Nanobody binding to a glyoxalase family protein

This site asks a binder to cover aromatic and aliphatic side chains while accommodating the charged groups, mostly acidic, that lie among them. Covering a nonpolar surface is generally favorable, but taking water away from a charge is costly unless a polar partner replaces it. The target is a glyoxalase/bleomycin resistance/dioxygenase family protein from Pseudomonadota, possibly one domain of it, and the binder is a 125-residue nanobody.

Target sequence: MNLNTARVFVRDIAQARRFYAEAVGLAPHAQDLAHGWCVFNAGNCELVVEAVPADAPGDDQALVGRFTGLSFRVPDIHVAHQDLKARGVVFTAPPQRQFWGGTLATFRDPDGNEFQIVQRD

Starting nanobody: DVQLVESGGGLVQPGGSLRLSCAASGETYGFYVMGWFRQAPGKEREFIGAIDVILRFTYYADSEQGRFTISRDNSKNTLYLQMNSLRPEDTAVYYCAIRKDSSRGYGRPSDYARWGQGTLVTVSS

This is the structural model for those sequences.
């Protein structure tokens, strides 16, 4: 059993596509921006980015702007942090060493969805 | 903002075929899974199947025995239900619907938020 799909929810799919492709640097796999979705390669997993329309039910509305629990592994978190910041990615704090032997930093997309970058020892 | 209109229902003889259409108009931005249900008089809505356009798969109810095929034409924003080998027990109002992103399944009416008005299929008796 392999993790195949992670879903993230946004307000403006064109803005989100620019963020994930250009600022974060994910490779696009498939998209239909007119219908409000795009998909990125994320290693052995796909990141599916879906727009939630303004008239969606309240429980769909609540999907936007979450801490996703997803992290991207990077070989050098200090270099990755500097490069992502230079491309306009907003971080909540600088990279911080963790008790379990790794280093994390948390970033936000334009709708407040939060992801992490991780360097493992 | 989105409206779903089913069409193609009518009277058909047992063993016949019908193709139902579900035309989406208005804003179709943000709804990625569409499904077909039917409701016979005095019964609850019964799931037929759904299509997921992002993950590119079609899921049919376990009770479905290969007589029905779901397809979608994205250029026309239209969902289809091809029904073959129709039987009198297929007599029902047929509905299309859009699944909520928050839903955990495909087969319950509560998984869906936007519903068409329905189209009546009568298999002659």
């Amino acid at each position: 059993m392999n993790l195949n799909t992670a879903r993230v929810f946004v307000r403006d799919i064109a803005q989100a596509r620019r963020f994930y492709a250009e600022a974060v640097g994910l490779a696009p796999h498939a998209q239909d921006l007119a219908h409000g979705w795009c998909v990125f390669n994320a290693g052995n997993c796909e990141l599916v980015v879906e727009a939630v329309p303004a008239d969606a039910p309240g429980d769909d509305q609540a999907l936007v702007g979450r801490f996703t629990g997803l992290s991207f592994r990077v070989p050098d978190i200090h270099v990755a942090h500097q490069d992502l910041k230079a491309r306009g990615v907003v971080f909540t704090a600088p990279p911080q060493r963790q008790f379990w032997g790794g280093t994390l930093a948390t970033f936000r997309d334009p709708d407040g969805n939060e992801f992490q970058i991780v360097q493992r020892d | 903002d989105v409206q779903l209109v089913e069409s193609g229902g009518g009277l058909v003889q047992p063993g016949g075929s019908l193709r139902l259409s579900c035309a989406a108009s208005g804003e179709t931005y943000g709804f990625y899974v569409m499904g077909w249900f039917r409701q016979a008089p005095g019964k609850e809505r019964e799931f037929i199947g759904a299509i997921d356009v992002i993950l590119r798969f079609t899921y049919y109810a376990d009770s479905e025995q290969g007589r029905f095929t779901i397809s979608r034409d994205n250029s026309k924003n239209t969902l289809y239900l091809q029904m073959n080998s129709l039987r009198p027990e297929d007599t029902a109002v047929y509905y299309c619907a859009i699944r909520k992103d928050s839903s955990r399944g495909y087969g319950r009416p509560s998984d869906y938020a936007r519903w068409g008005q329905g189209t009546l299929v009568t298999v002659s008796s």

All structures and effects on binding are a prediction model's estimates, presumably sensible but not measured. Numbering runs sequentially along each chain, not by an antibody scheme. Each replacement is made in the working design, meaning the best nanobody so far.

The first design changes tyrosine 32 to serine in CDR1 and aspartate 101 to tyrosine in CDR3, and the model finds it more likely to bind. Asp101 has a salt bridge to target Arg7 but sits near the like charges of Glu50 and Asp60. Tyr101 gives up both features, lies against target Phe9, Asp60 and the stretch from Glu50 to Pro53, and takes over Tyr32's hydrogen bond to the Ala51 backbone. The smaller Ser32 hydrogen-bonds to target Glu50, and neighboring CDR1 contacts shift. Relief of charge repulsion may contribute, though neither replacement can be credited alone. Both enter the working design.

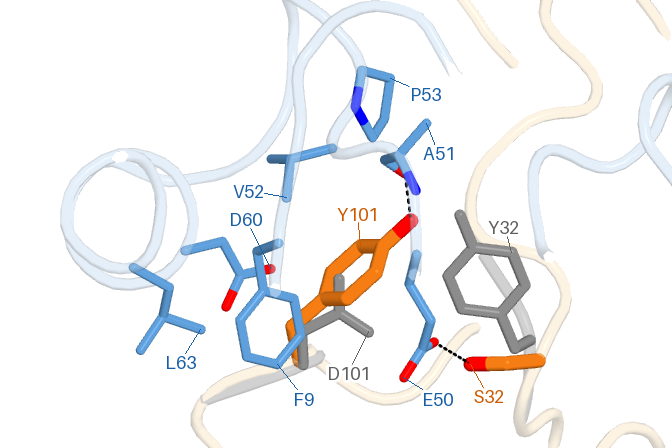
Aspartate 101 to tyrosine and tyrosine 32 to serine near target Phe9, Glu50 and Asp60, with old side chains gray, new ones orange and target residues blue. Only one of the repeated predictions is pictured each time, with dashes for its possible hydrogen bonds; a bond that most other predictions lack is treated as absent in the text.

Changing alanine 113 to valine and arginine 114 to phenylalanine, both in CDR3, makes predicted binding far less likely. Valine still rests on target Pro57, but phenylalanine only grazes Asp55, where arginine forms a salt bridge. Several CDR1 contacts also disappear. The lost charge pair is a plausible cause, and neither replacement is kept.

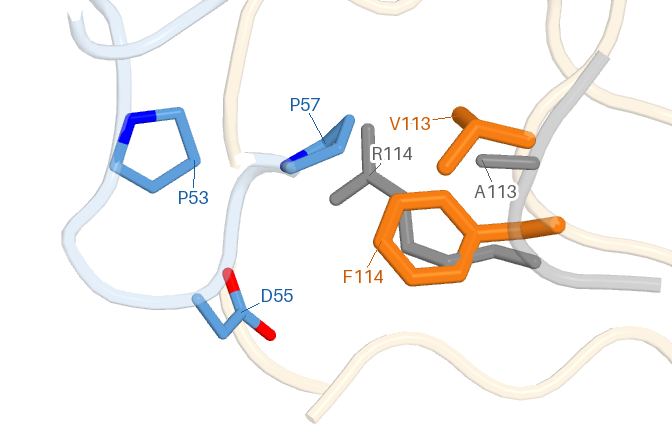
Alanine 113 to valine and arginine 114 to phenylalanine beside target Asp55 and Pro57.

With arginine 56 to lysine in CDR2, the modelled chance of binding is about the same. Neither side chain makes lasting contact with the target, so the working design keeps Arg56.

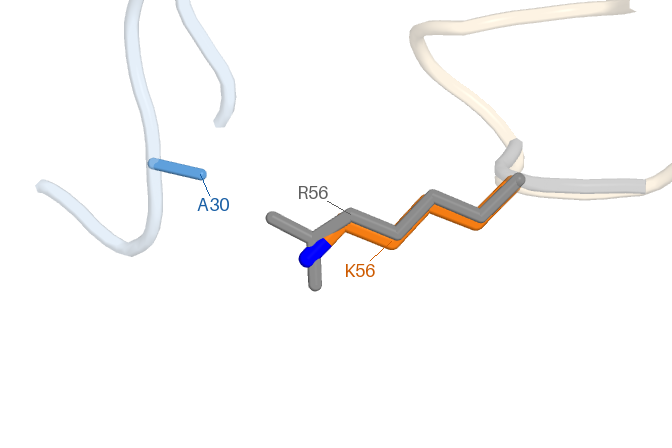
Arginine 56 to lysine, with target Ala30.

A design combining tyrosine 101 to proline with serine 102 to glycine is far less likely to bind, by the model. In the working design, Ser102 hydrogen-bonds to Asp59 and Asp60 on a target helix. The variant cannot be placed reliably, so its contacts are unknown, but removing both polar side chains could loosen CDR3's hold. The pair is dropped.

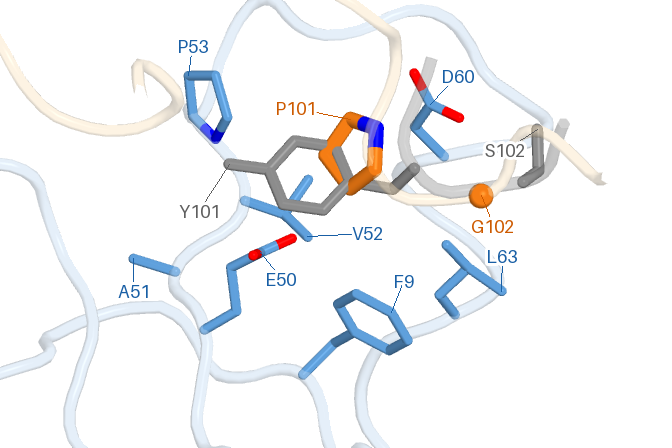
Tyrosine 101 to proline and serine 102 to glycine, with target Phe9, Glu50 and Asp60.

Isoleucine 54 to glutamine, in CDR2, leaves the nanobody much less likely to bind in the prediction. Ile54 sits against Trp37, Val48 and Glu50 on the target's strands, whereas the variant has no dependable pose. An amide may be a poor cover for this largely nonpolar patch. Ile54 stays.

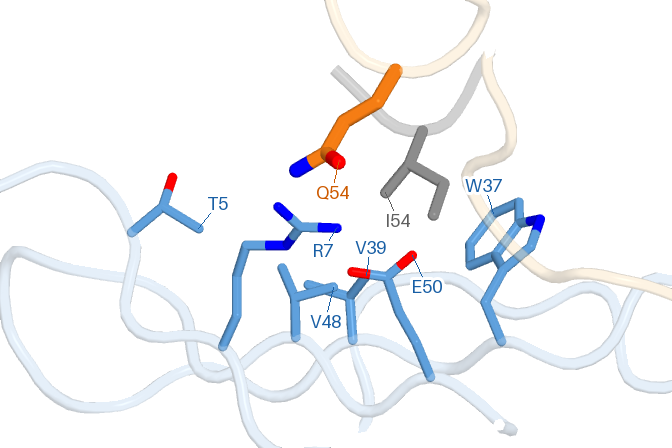
Isoleucine 54 to glutamine, with target Trp37, Val48 and Glu50.

On its own, tyrosine 101 to proline lowers the computed likelihood of binding. Proline still touches target Phe9 and Asp60 but loses the hydrogen bonds to Ala51 and Asp60, and the nanobody's Lys100 and Ala113 come away from target Pro57. Proline has no hydrogen-bond donor and restricts the backbone, either of which could explain the result. It is not adopted.

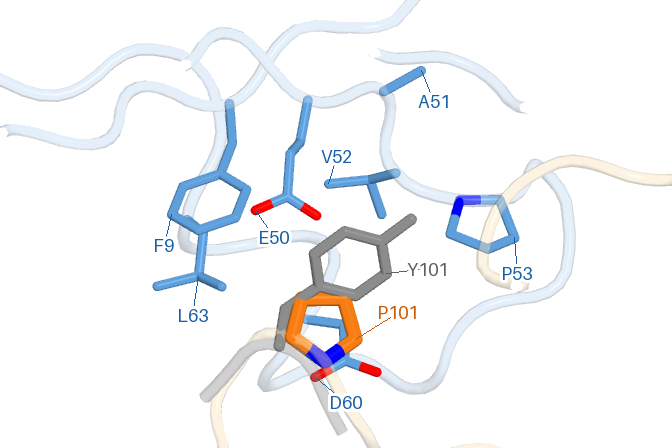
Tyrosine 101 to proline near target Phe9, Ala51 and Asp60.

Tyrosine 101 to glutamine gives a design that the model considers more likely to bind. Of the ring's broad packing, only contact with target Val52 remains. Yet Gln101 preserves the hydrogen bonds to Ala51 and Asp60 and adds one to Glu50. A neutral donor for that carboxylate appears to be worth more here than extra covered surface. Gln101 joins the working design.

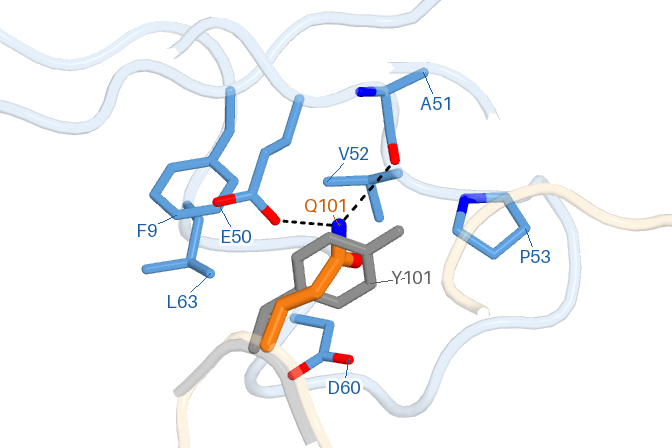
Tyrosine 101 to glutamine among target Glu50, Ala51, Val52 and Asp60.

When glutamine 101 to proline is paired with serine 102 to arginine, binding becomes far less likely by the model. No trustworthy pose emerges to compare with the hydrogen bonds that the old pair makes to target Glu50, Ala51 and Asp60. Proline's earlier result suggests that it bears part of the cost. Both replacements are set aside.

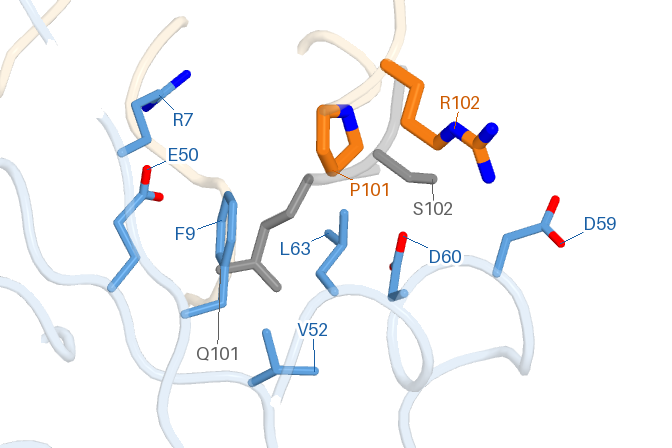
Glutamine 101 to proline and serine 102 to arginine, with target Glu50, Asp59 and Asp60.

Lysine 100 to arginine, in CDR3, leaves the predicted chance of binding essentially unchanged. Arginine keeps the contact with target Pro57 but lacks lysine's salt bridge to Asp59, which suggests that this bridge is dispensable. Lys100 is retained.

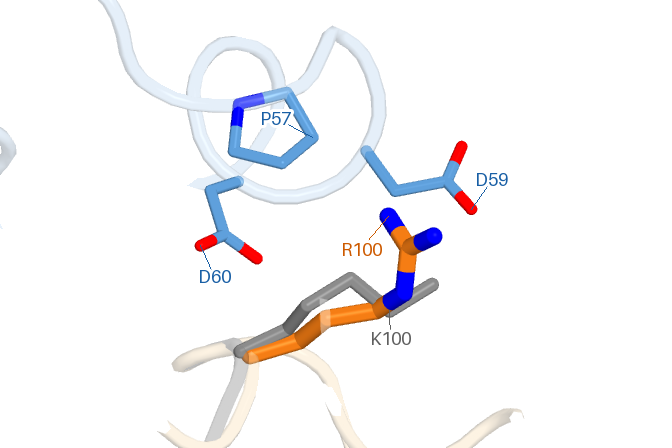
Lysine 100 to arginine beside target Pro57 and Asp59.

The model rates a design with glycine 30 to isoleucine and glutamine 101 to methionine as less likely to bind. In CDR1, Ile30 presses against target His35 and Gly36, while glycine hardly meets the surface. Met101 contacts target Phe9, Val52 and Asp60 but cannot reproduce glutamine's side-chain hydrogen bonds, and the nanobody's Thr28 loses its bond to the target Ala34 backbone. Added packing seems not to repay these losses, although the two effects cannot be separated. Neither is carried forward.

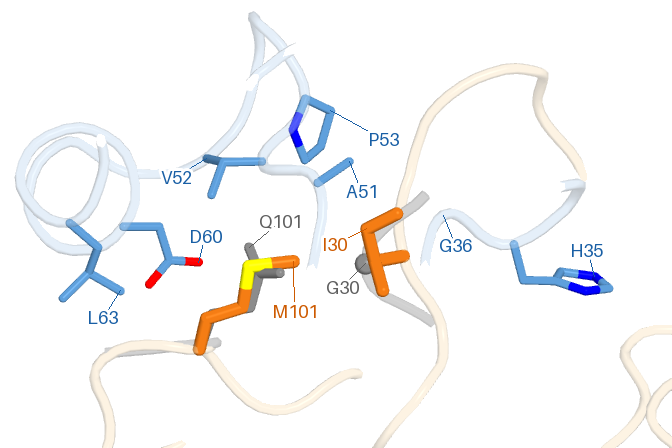
Glycine 30 to isoleucine and glutamine 101 to methionine near target His35, Gly36, Val52 and Asp60.

After isoleucine 54 to arginine, the nanobody is about as likely to bind as before, by the model. Arg54 still lies on target Trp37 and Val48, though near the like charge of Arg7, and new backbone hydrogen bonds form elsewhere. Its longer hydrocarbon stem may supply nonpolar contact that glutamine cannot. The working design keeps isoleucine.

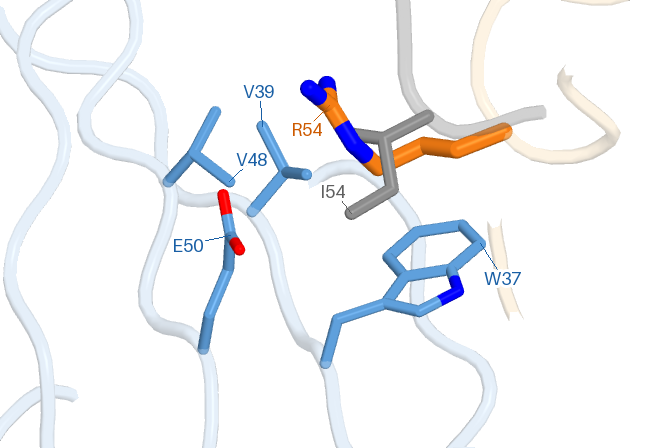
Isoleucine 54 to arginine against target Trp37 and Val48.

Serine 102 to arginine alone makes modelled binding less likely. Arginine reaches target Leu63 and keeps the backbone hydrogen bond to Asp60, but the bond from serine's hydroxyl is gone, and no salt bridge forms with either nearby acid. A well-placed hydroxyl apparently matters more than opposite charge, and Ser102 stays.

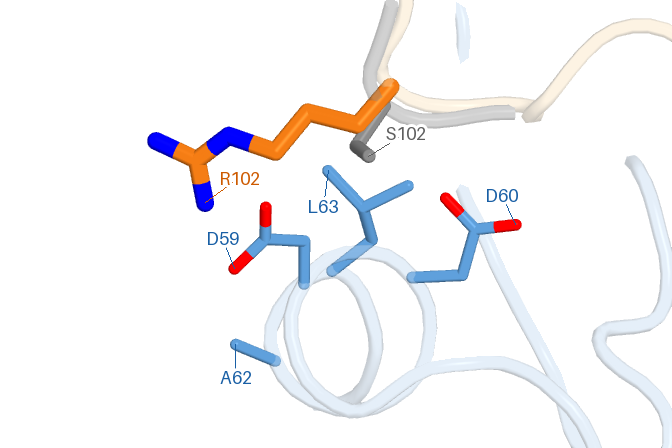
Serine 102 to arginine beside target Asp59, Asp60 and Leu63.

With serine 102 to tryptophan, the design is predicted to be far less likely to bind. Tryptophan also reaches target Leu63 and forfeits the side-chain bond to Asp60. In addition, the nanobody's Lys100 loses contact with target Pro57 and Asp59, suggesting that the bulky ring displaces part of CDR3. The working design is unchanged.

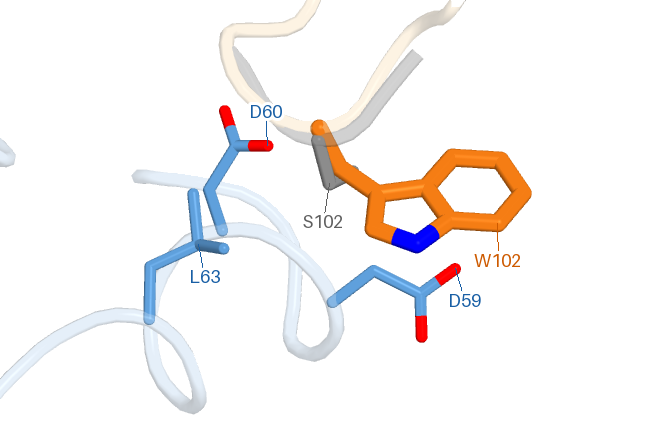
Serine 102 to tryptophan beside target Asp59, Asp60 and Leu63.

Together, tyrosine 29 to glutamate in CDR1 and leucine 55 to tryptophan in CDR2 sharply reduce the computed likelihood of binding. Tyr29 nestles among target Ile13, His35, Gly36, Ala51 and Pro53, while Leu55 only brushes Thr5. The variant has no reliable placement. Putting a charge where that ring fits is the more obvious suspect, but tryptophan's bulk may also matter. Neither is kept.

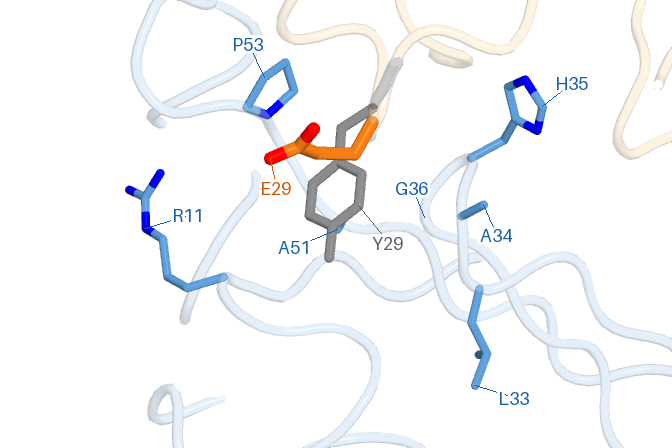
Tyrosine 29 to glutamate, laid onto the earlier design's pose, with target His35, Gly36, Ala51 and Pro53.

Phenylalanine 31 to leucine, in CDR1, makes the nanobody more likely to bind, according to the model. Phe31 only skims target His35, and Leu31 has no persistent target contact. The backbone of the nanobody's Gln101 gains a hydrogen bond to target Arg7, but that bond also appears in designs that do not improve, so the contacts leave this result unexplained. Leu31 is kept.

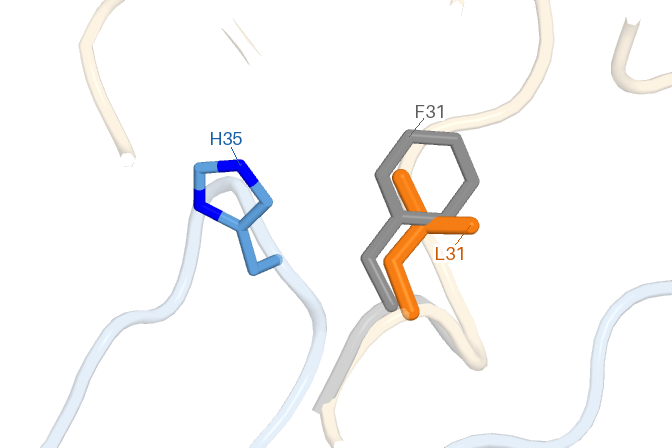
Phenylalanine 31 to leucine, with target His35.

The best design overall carries phenylalanine 31 to leucine, tyrosine 32 to serine and aspartate 101 to glutamine. By the model it is far more likely to bind than the start, and its interface is predicted with moderate confidence.

Final nanobody: DVQLVESGGGLVQPGGSLRLSCAASGETYGLSVMGWFRQAPGKEREFIGAIDVILRFTYYADSEQGRFTISRDNSKNTLYLQMNSLRPEDTAVYYCAIRKQSSRGYGRPSDYARWGQGTLVTVSS

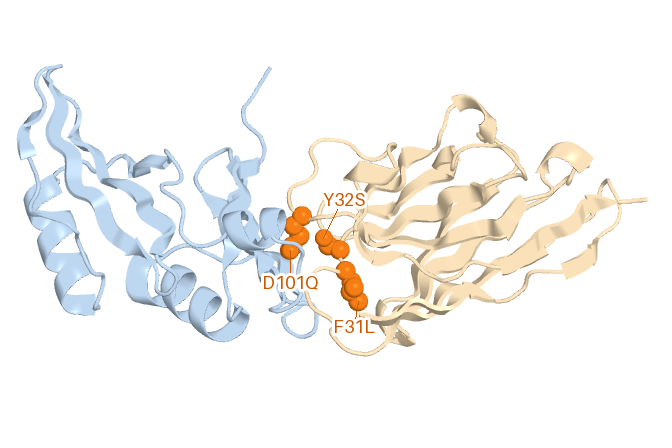
The whole final complex, with the target pale blue, the nanobody pale orange and side chains that differ from the start as orange spheres.

The predictions favor a binder that meets target Glu50 and Asp60 with neutral hydrogen-bonding side chains: glutamine at 101 and a small serine at 102. At binder position 54 they favor enough hydrocarbon to cover target Trp37 and Val48, from isoleucine or an arginine stem. The nanobody's aromatic Tyr29, its small Ser32 and its Arg114, paired with target Asp55, also look worth keeping, though each is tested only alongside another replacement. Leucine is preferred to phenylalanine at 31, and either lysine or arginine serves at 56 and 100. The predictions argue against proline at 101, bulky residues at 102, glutamine at 54, and trading CDR3's hydrogen bonds for more packing.